# A nanobody against the copper chaperone PCu(A)C

The target is the copper chaperone PCu(A)C from unclassified Ignavibacteria.

Target sequence: MFYFLSILFFFFQTNGKISVENQWIRNAGKGMNTAFFAEVKNNSSKTDTLYKVASPLARLVQVHETFEENGMMGMREAGKLEIKHDETLQLKPRSFHVMLIGLKKDLKEGQIGEVTLFFKHAGAIKVKAKVKNMIR

Starting nanobody, numbered sequentially along the chain: QVQLVESGGGMVQPGGSLRLSCAASGFLFRYAGMSWVRRAPGKGPEWVSDIYTSSGLTWYADSVKGRFTISRDNAKNTLYLQMNSLKPEDTALYYCARQGNPDLGESWHWGQGTQVTVSS

The predicted pose of the binder on its target:
């Protein structure tokens, strides 16, 4: 299926596209909190919006942002995140990231975890991420 | 400096009730996940209950579900554990804990604990 460009001598483009790359999950024990990191690129011509995340790995899964209040660091649920055309949203430590809150089981280095990212236009994108012992 | 100070423990007969309190300072309490953990004599730590930061979502160990209620008062920076229908096996040192967040460089932190003894 392809999109049609509606001008003479042009074909419409039928695909909007989000790619998720370099995804990984920090290892952690059952009941602990951890995070999913990735690079999310909008390859389409339209702004898209990451509005929901899910995973079977944890009791609660949210996009979080880091903030400072009264000289102390904190994290809170981020709202919906817009990703402009050709923009890459960086989900990384001490920035925006997907929190996995209350792990249902141990996540050990080398295991594979699943996270689903929900975009307004691209729809649901299910990704697999390797569990790593990395922070850098 | 993070501080967690538990209170409200004591002796109670089986079937009785106690309410534990935990005064918190040195961190953004309303944005922190909080837990109760207990250690019975001769045993390792046992998770009791969690409360999340917003919405008040809560989770309980099966051994206390339906008998214990975790709650928080963000205006007073205080965490609570209401313990009803107490049993001898609930005898333990009860710790209040702030959940860790490695992305902020925060390890789990807990206080000195408050003793709960359930006996005839």
């Amino acid at each position: 299926m392809f999109y049609f460009l509606s001008i003479l001598f042009f074909f419409f483009q039928t695909n909007g596209k989000i790619s998720v790359e370099n995804q990984w999950i920090r290892n952690a024990g059952k009941g602990m909190n951890t995070a999913f990191f990735a690079e999310v690129k909008n390859n389409s011509s339209k702004t898209d919006t990451l509005y929901k995340v899910a995973s079977p790995l944890a009791r609660l899964v949210q996009v979080h942002e880091t903030f400072e209040e009264n000289g102390m660091m904190g994290m809170r649920e981020a709202g919906k995140l817009e990703i402009k055309h050709d923009e890459t949203l960086q989900l990384k430590p001490r920035s925006f990231h997907v929190m996995l809150i209350g792990l249902k089981k141990d996540l050990k280095e080398g295991q594979i975890g699943e996270v689903t990212l929900f975009f307004k236009h691209a729809g649901a994108i299910k990704v697999k991420a390797k569990v790593k012992n990395m922070i850098r | 400096q993070v501080q967690l100070v538990e209170s409200g423990g004591g002796m109670v007969q089986p079937g009785g009730s106690l309410r534990l309190s935990c005064a918190a300072s040195g961190f953004l309490f309303r944005y922190a996940g909080m837990s109760w953990v207990r250690r019975a004599p001769g045993k390792g730590p046992e998770w009791v209950s969690d409360i999340y930061t917003s919405s008040g979502l809560t989770w309980y160990a099966d051994s206390v579900k339906g008998r214990f209620t975790i709650s928080r008062d963000n205006a007073k920076n205080t965490l609570y554990l209401q313990m009803n229908s107490l049993k001898p096996e609930d005898t333990a040192l009860y710790y209040c804990a702030r959940q860790g967040n490695p992305d902020l460089g925060e390890s789990w932190h807990w206080g000195q604990g408050t003793q709960v003894t359930v006996s005839s």

Nothing here has been measured: all structures and effects on binding are computed predictions.

## The aromatic contacts and the base of CDR3

Candidate 1 carries G26→D + Y31→Q in the binder's CDR1, and its complex is predicted to be far less stable than that of the parent, the best design so far. In the parent, G26 only grazes target M72, while the Y31 ring lies against target F67 and R76. The candidate cannot be placed reliably on the target. Losing a ring suited to aromatic and arginine neighbors is a plausible cause, but the new aspartate may contribute. The starting design remains the parent.

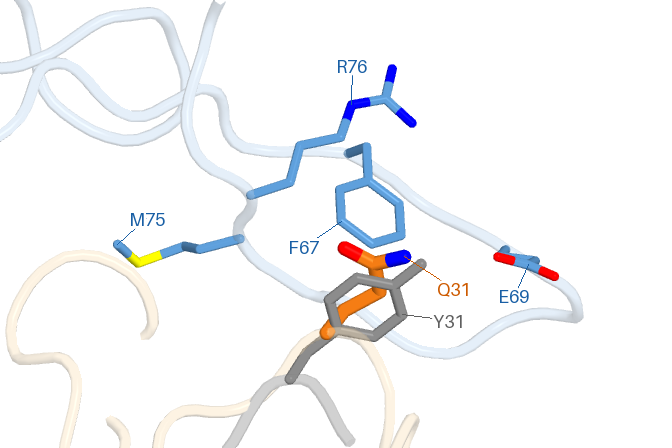
Y31→Q with target F67, E69, M75 and R76, showing the old side chain in gray, the new one in orange and the target's residues in blue. The close-ups each come from a single predicted structure, whose polar contacts are dashed; only those that persist from model to model count as bonds in the text.

With Q99→Y in CDR3, candidate 2, the binder's predicted hold loosens sharply. The parent's glutamine hydrogen-bonds to target N33, whereas the tyrosine variant has no dependable binding mode. A long, rigid ring probably cannot put its polar group where the amide sits. Q99 stays.

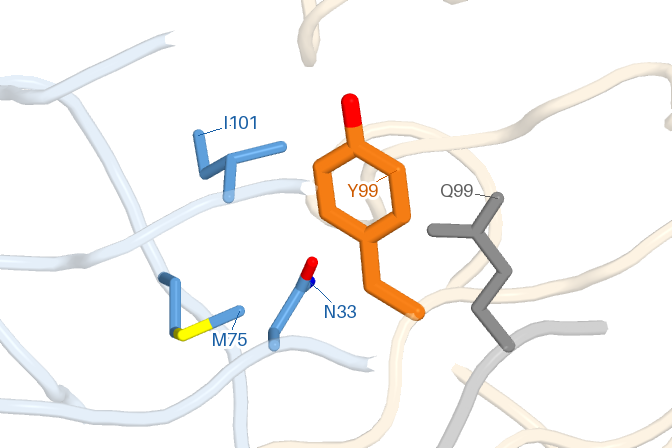
Q99→Y with target N33, M75 and I101.

In candidate 3, the computed effect of L28→N + Y52→T on binding is severely detrimental. The parent's L28, in CDR1, rests against target F67, E69 and M72. Its Y52, in CDR2, covers target L60 and I101 and hydrogen-bonds to H64. Both edits remove nonpolar surface from largely hydrophobic patches, which may be why no convincing complex emerges. Neither is kept.

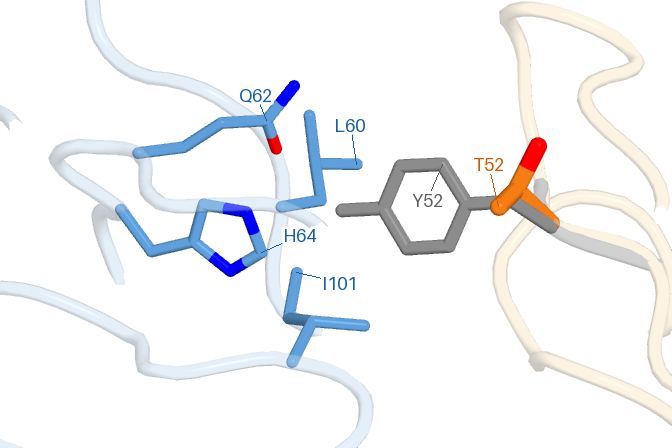
Y52→T, laid onto the parent's pose, with target L60, Q62, H64 and I101.

## The CDR3 loop and the F67 patch

Against the parent, candidate 4, N101→R + S107→G in CDR3, wins on predicted affinity. Binder R101 keeps the asparagine's contact with target M75 and adds a hydrogen bond to the backbone of M73. Binder position 107 has no lasting contact before or after. Elsewhere, binder L104 trades target G74 for R94, and binder R30 loses its salt bridge to target E69. Arginine's reach may explain the gain, although the glycine could also help by letting the loop bend. Both edits pass into the new parent.

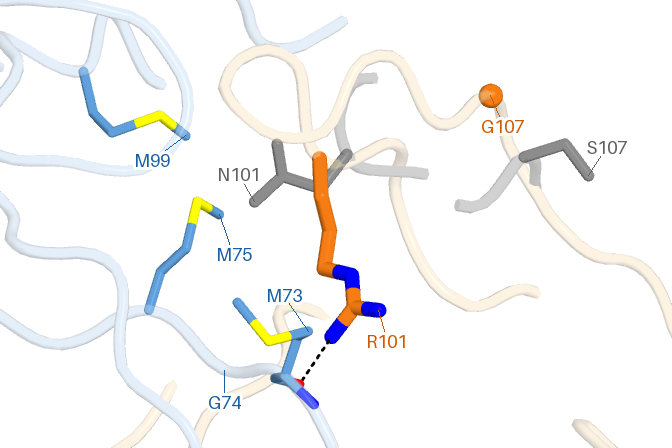
N101→R + S107→G with target M73, G74, M75 and M99.

Candidate 5, the binder with Y31→F, is predicted to roughly match the parent. Either ring lies against target F67 and R76, so the hydroxyl appears dispensable. Binder Y52 loses its contacts with target L60 and Q62, including a hydrogen bond to the latter, at no evident net cost. The parent is unchanged.

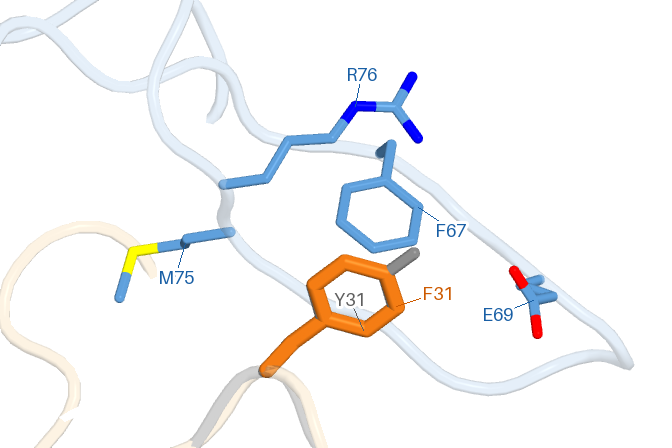
Y31→F with target F67, E69, M75 and R76.

For candidate 6, P102→Q in CDR3, the computed verdict is worse binding. The parent's proline nestles among target T34, A35 and M99, and its backbone hydrogen-bonds to target R26. Glutamine retains only the T34 contact. The compact ring probably both fits this surface and holds the backbone in position for the bond, and it stays.

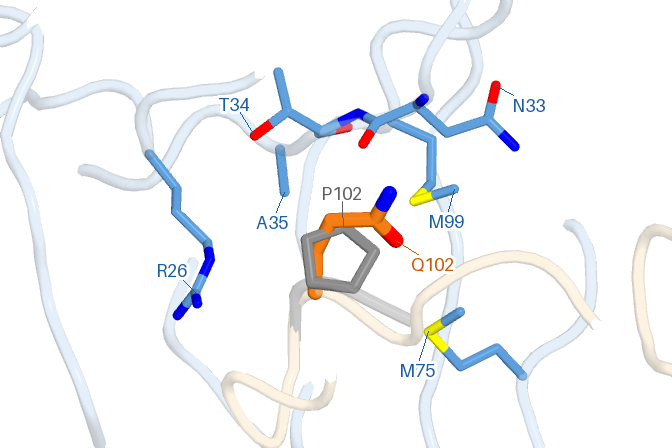
P102→Q with target R26, N33, T34, A35 and M99.

Following F27→K + G100→L, candidate 7, the modelled complex is far less stable. The parent's F27, in CDR1, only brushes target M72, and its G100, in CDR3, scarcely meets target N33, yet the candidate finds no reliable placement. Such slight contacts do not explain the loss, though either residue might support the shape of its loop. Both edits are dropped.

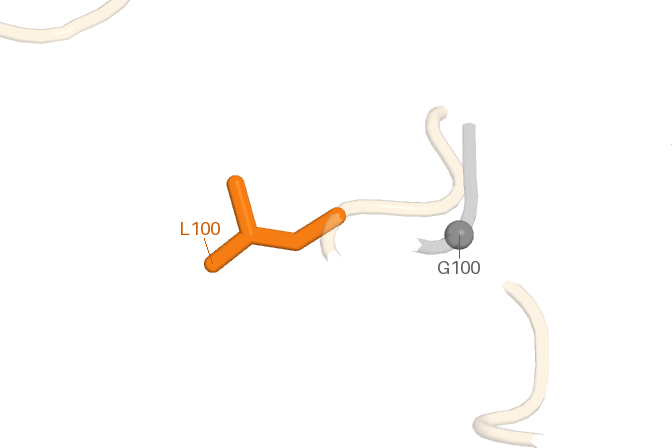
G100→L, laid onto the parent's pose, with no target residue near enough to draw.

With Y31→F + S55→G, candidate 8, the predicted hold on the target tightens. Binder F31 still meets target F67 and R76, and position 55 in CDR2 has no persistent contact as serine or glycine. Binder Y52 gives up its hydrogen bond to target H64 and its contact with I101. Because Y31→F alone is neutral in the same parent, the gain points to S55→G, at least alongside F31. The contacts do not account for it, but glycine may ease the CDR2 turn. This candidate becomes the parent.

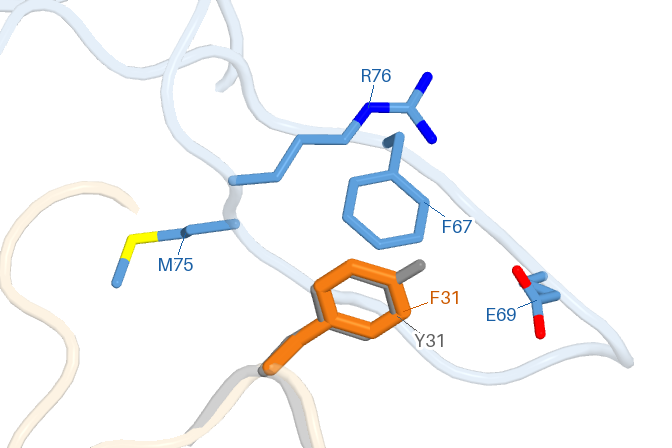
Y31→F with target F67, E69, M75 and R76.

## Nonpolar surfaces across the three loops

In candidate 9, the predicted effect of L57→I in CDR2 is strongly detrimental. Leucine sits against target L60, which isoleucine hardly reaches. The two are equally large, so shape is the likely issue: branching next to the backbone could shorten the reach or disturb the local conformation. L57 stays.

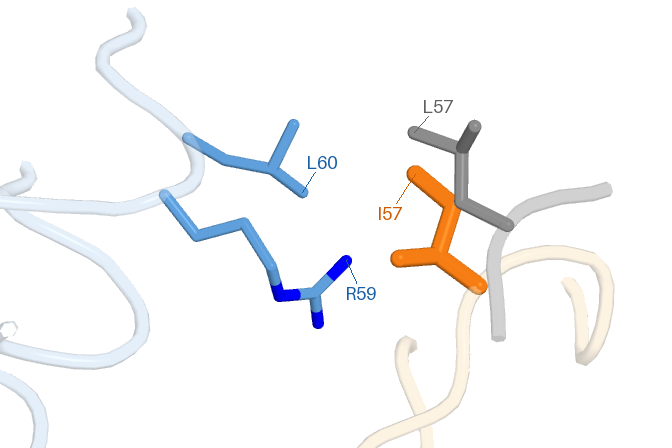
L57→I with target R59 and L60.

Candidate 10, F31→Y + P102→E, loses to the parent on predicted affinity. The restored tyrosine keeps the contacts with target F67 and R76. Glutamate lies against target R26 but forfeits proline's backbone hydrogen bond to it, along with the contacts to N33, T34, A35 and M99. Neighboring CDR3 contacts shift, and binder R101 loses its bond to target M73. Given candidates 5 and 6, removal of the proline is the likelier cause, and an opposite charge beside target R26 does not seem to compensate. Neither edit is kept.

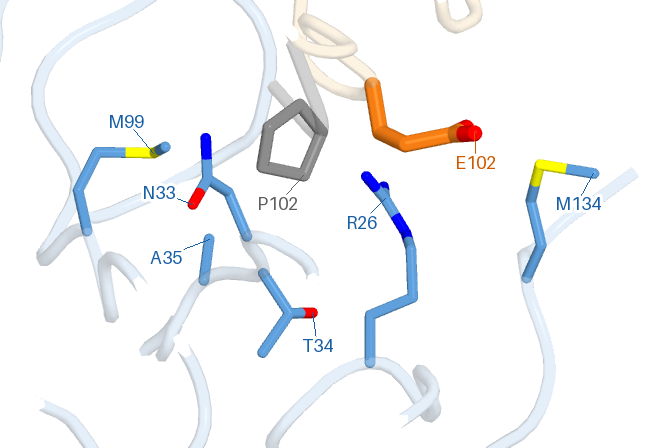
P102→E with target R26, N33, T34, A35 and M99.

Candidate 11, the binder with G26→P + L28→F in CDR1, is expected to underperform the parent by a wide margin. Proline, like glycine, only skims target M72. Phenylalanine keeps leucine's contacts with target F67, E69 and M72 and adds M73, so lost contact is not the explanation. Proline may strain the loop, or the larger ring may fit poorly. The parent stands.

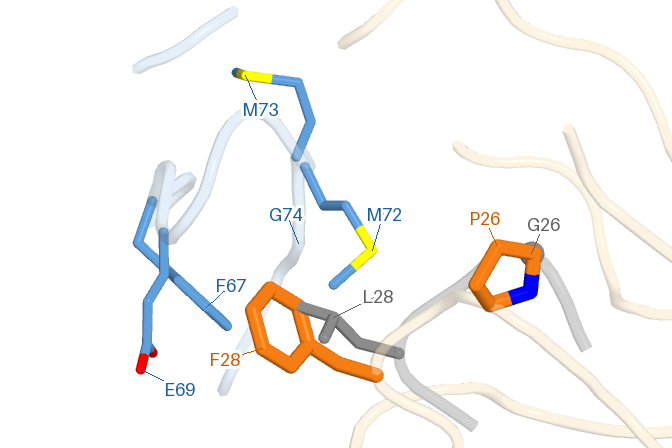
G26→P + L28→F with target F67, E69, M72, M73 and G74.

For candidate 12, W108→D in CDR3, the computed verdict is improved binding. Tryptophan leans on target M32, while aspartate makes only glancing contact with it. No new interaction explains the gain. The bulky ring may have hindered the loop, or a small polar residue may suit this peripheral position better. D108 is carried into the new parent.

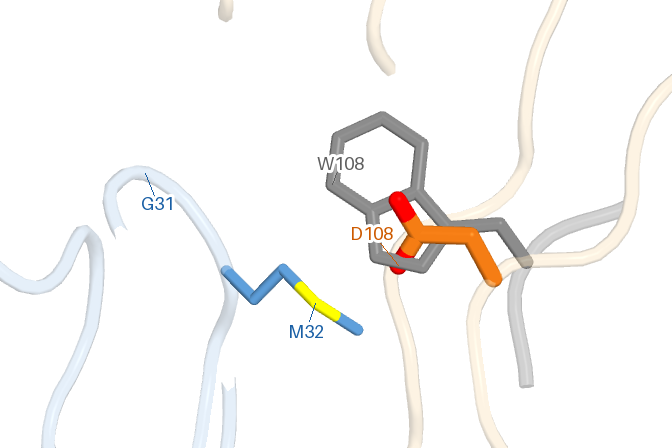
W108→D with target G31 and M32.

## Rings beside the target's arginines

Following F31→L + W59→R, candidate 13, the complex is predicted to be far less stable. In the parent, F31 meets target F67 and R76, and W59 in CDR2 lies against target R59. The candidate has no trustworthy docked arrangement. It removes both rings and introduces a positive charge where the target already has one. Either edit could be responsible, and both are dropped.

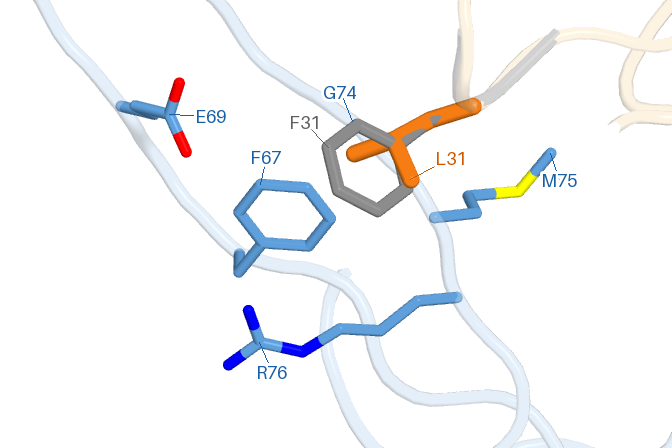
F31→L, laid onto the parent's pose, with target F67, E69, M75 and R76.

With W59→Q alone, candidate 14, the modelled hold loosens greatly. Glutamine still touches target R59, and binder L57 picks up contact with target L60, but binder F31 loses target R76. Merely reaching R59 seems insufficient. Tryptophan offers an arginine a broad, electron-rich face that an amide cannot reproduce, which would also fit candidate 13. W59 stays.

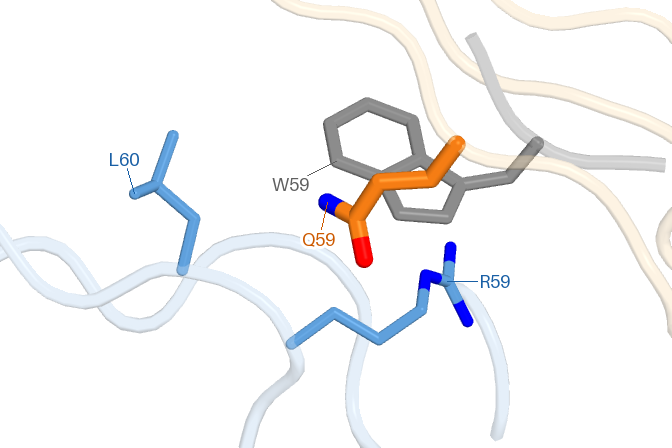
W59→Q with target R59 and L60.

## The target strands from T66 to R76

In candidate 15, the predicted effect of R30→G + R101→Y is detrimental. The parent's R30, in CDR1, again forms a salt bridge with target E69, and glycine leaves no stable contact there. Tyrosine preserves both the hydrogen bond to the backbone of target M73 and the contact with M75. Binder L28 gains target M73, and binder F31 gains a backbone bond to target M75. Binder D103 gains target F37 but loses its backbone bond to R94. The lost polar links may outweigh the additions, though neither edit is isolated. Neither is kept.

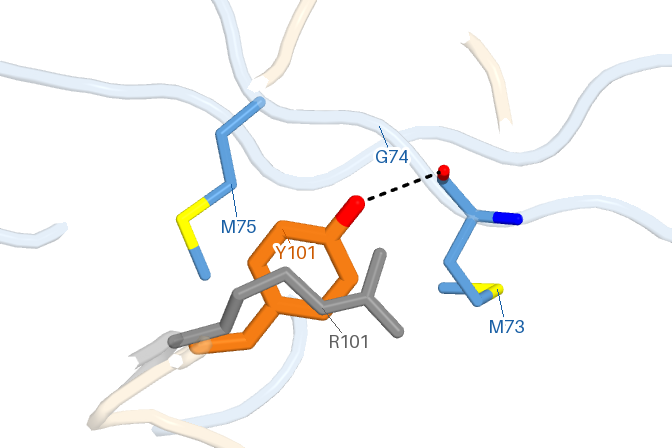
R101→Y with target M73, G74 and M75.

Against the parent, candidate 16, R30→S + L104→F, loses on computed affinity. Serine gives up the salt bridge to target E69. In CDR3, phenylalanine keeps leucine's contacts with target M73 and R94 and spreads onto T66, G74 and M75, while binder D103 loses its backbone bond to R94. The same polar links vanish as in candidate 15, suggesting that extra surface contact does not replace them. The parent is retained.

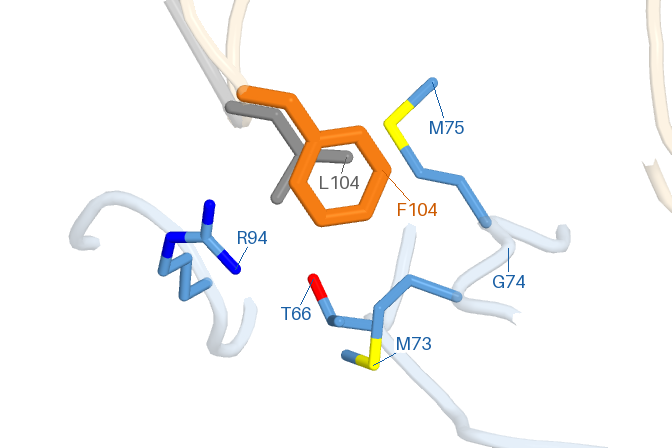
L104→F with target T66, M73, G74, M75 and R94.

Candidate 17, the binder with L28→N + F31→Y, is predicted to fall far short of the parent. The parent's L28 sits against target F67 and M72, and its F31 against F67 and R76, whereas the candidate settles into no credible position. Tyrosine at 31 is tolerated in earlier designs, so suspicion falls on the polar asparagine at a hydrophobic patch, an edit shared with candidate 3. Both edits are dropped.

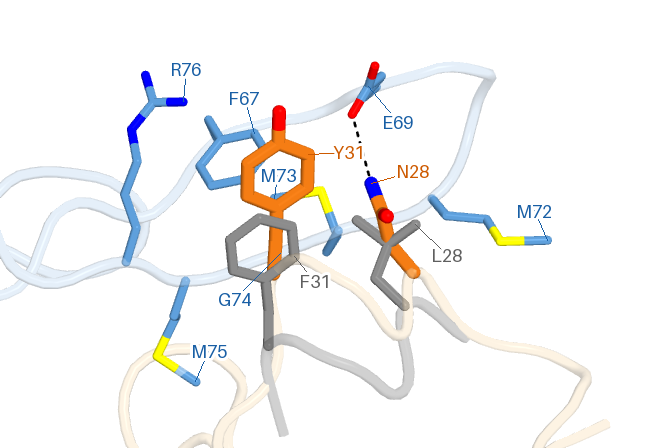
L28→N + F31→Y with target F67, E69, M72, M75 and R76.

For candidate 18, F27→V + D103→P, the computed verdict is much worse binding. The parent's F27 only grazes target M72, but its D103, in CDR3, hydrogen-bonds to target T66, contacts M75 and H97, and pairs backbone to backbone with R94. The candidate cannot be docked with any certainty. Proline lacks both the carboxylate and a backbone NH, a plausible cause, although F27 is also replaced in candidate 7 and may matter itself. The parent stands.

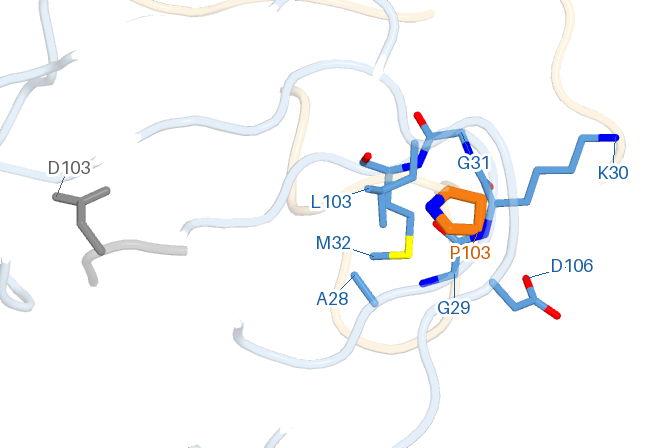
D103→P, laid onto the parent's pose, with target A28, G29, K30, G31 and M32.

## The whole interface

The best design is candidate 12, which carries Y31→F + S55→G + N101→R + S107→G + W108→D. It is predicted to bind far better than the starting nanobody, and its interface is modelled with confidence.

Final sequence: QVQLVESGGGMVQPGGSLRLSCAASGFLFRFAGMSWVRRAPGKGPEWVSDIYTSGGLTWYADSVKGRFTISRDNAKNTLYLQMNSLKPEDTALYYCARQGRPDLGEGDHWGQGTQVTVSS

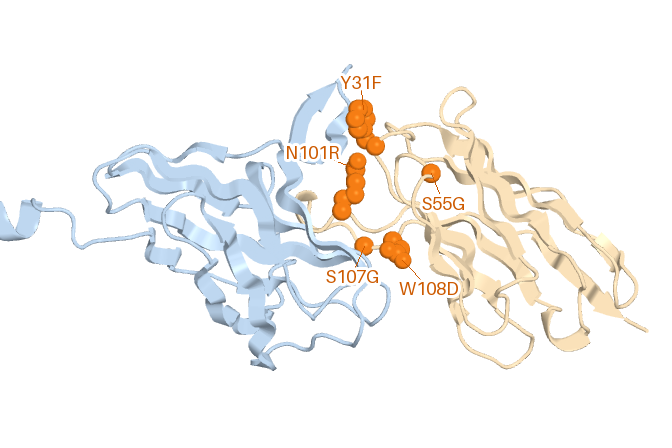
The final complex, with the target in pale blue, the binder in pale orange and the side chains that differ from the start as orange spheres.

The predictions favor a CDR3 that combines close fit with hydrogen bonds. Binder Q99 supplies an amide for target N33, and binder P102 a compact ring for target T34, A35 and M99, with a backbone bond to R26. Binder D103 bonds to target T66 and R94. Binder position 101 suits a long side chain able to reach the backbone of target M73, and leucine suffices at 104.

In CDR1, they favor leucine at 28 against target F67 and M72, an aromatic ring at 31 against target F67 and R76, and probably arginine at 30 opposite target E69. In CDR2, they favor an acid at 50 and tryptophan at 59 around target R59, tyrosine at 52 beside target L60 and Q62, and leucine over isoleucine at 57. At the margins of the binder's interface, small residues fare well: glycine at 55 and 107, and aspartate at 108.

The predictions argue against replacing binder Q99, P102 or W59 and, less directly because those edits come in pairs, against making position 28 polar or disturbing G26, F27, G100 or D103. They also give no support to adding bulk for its own sake, since candidates with phenylalanine at 28 or 104 touch more of the target there yet are expected to bind less well.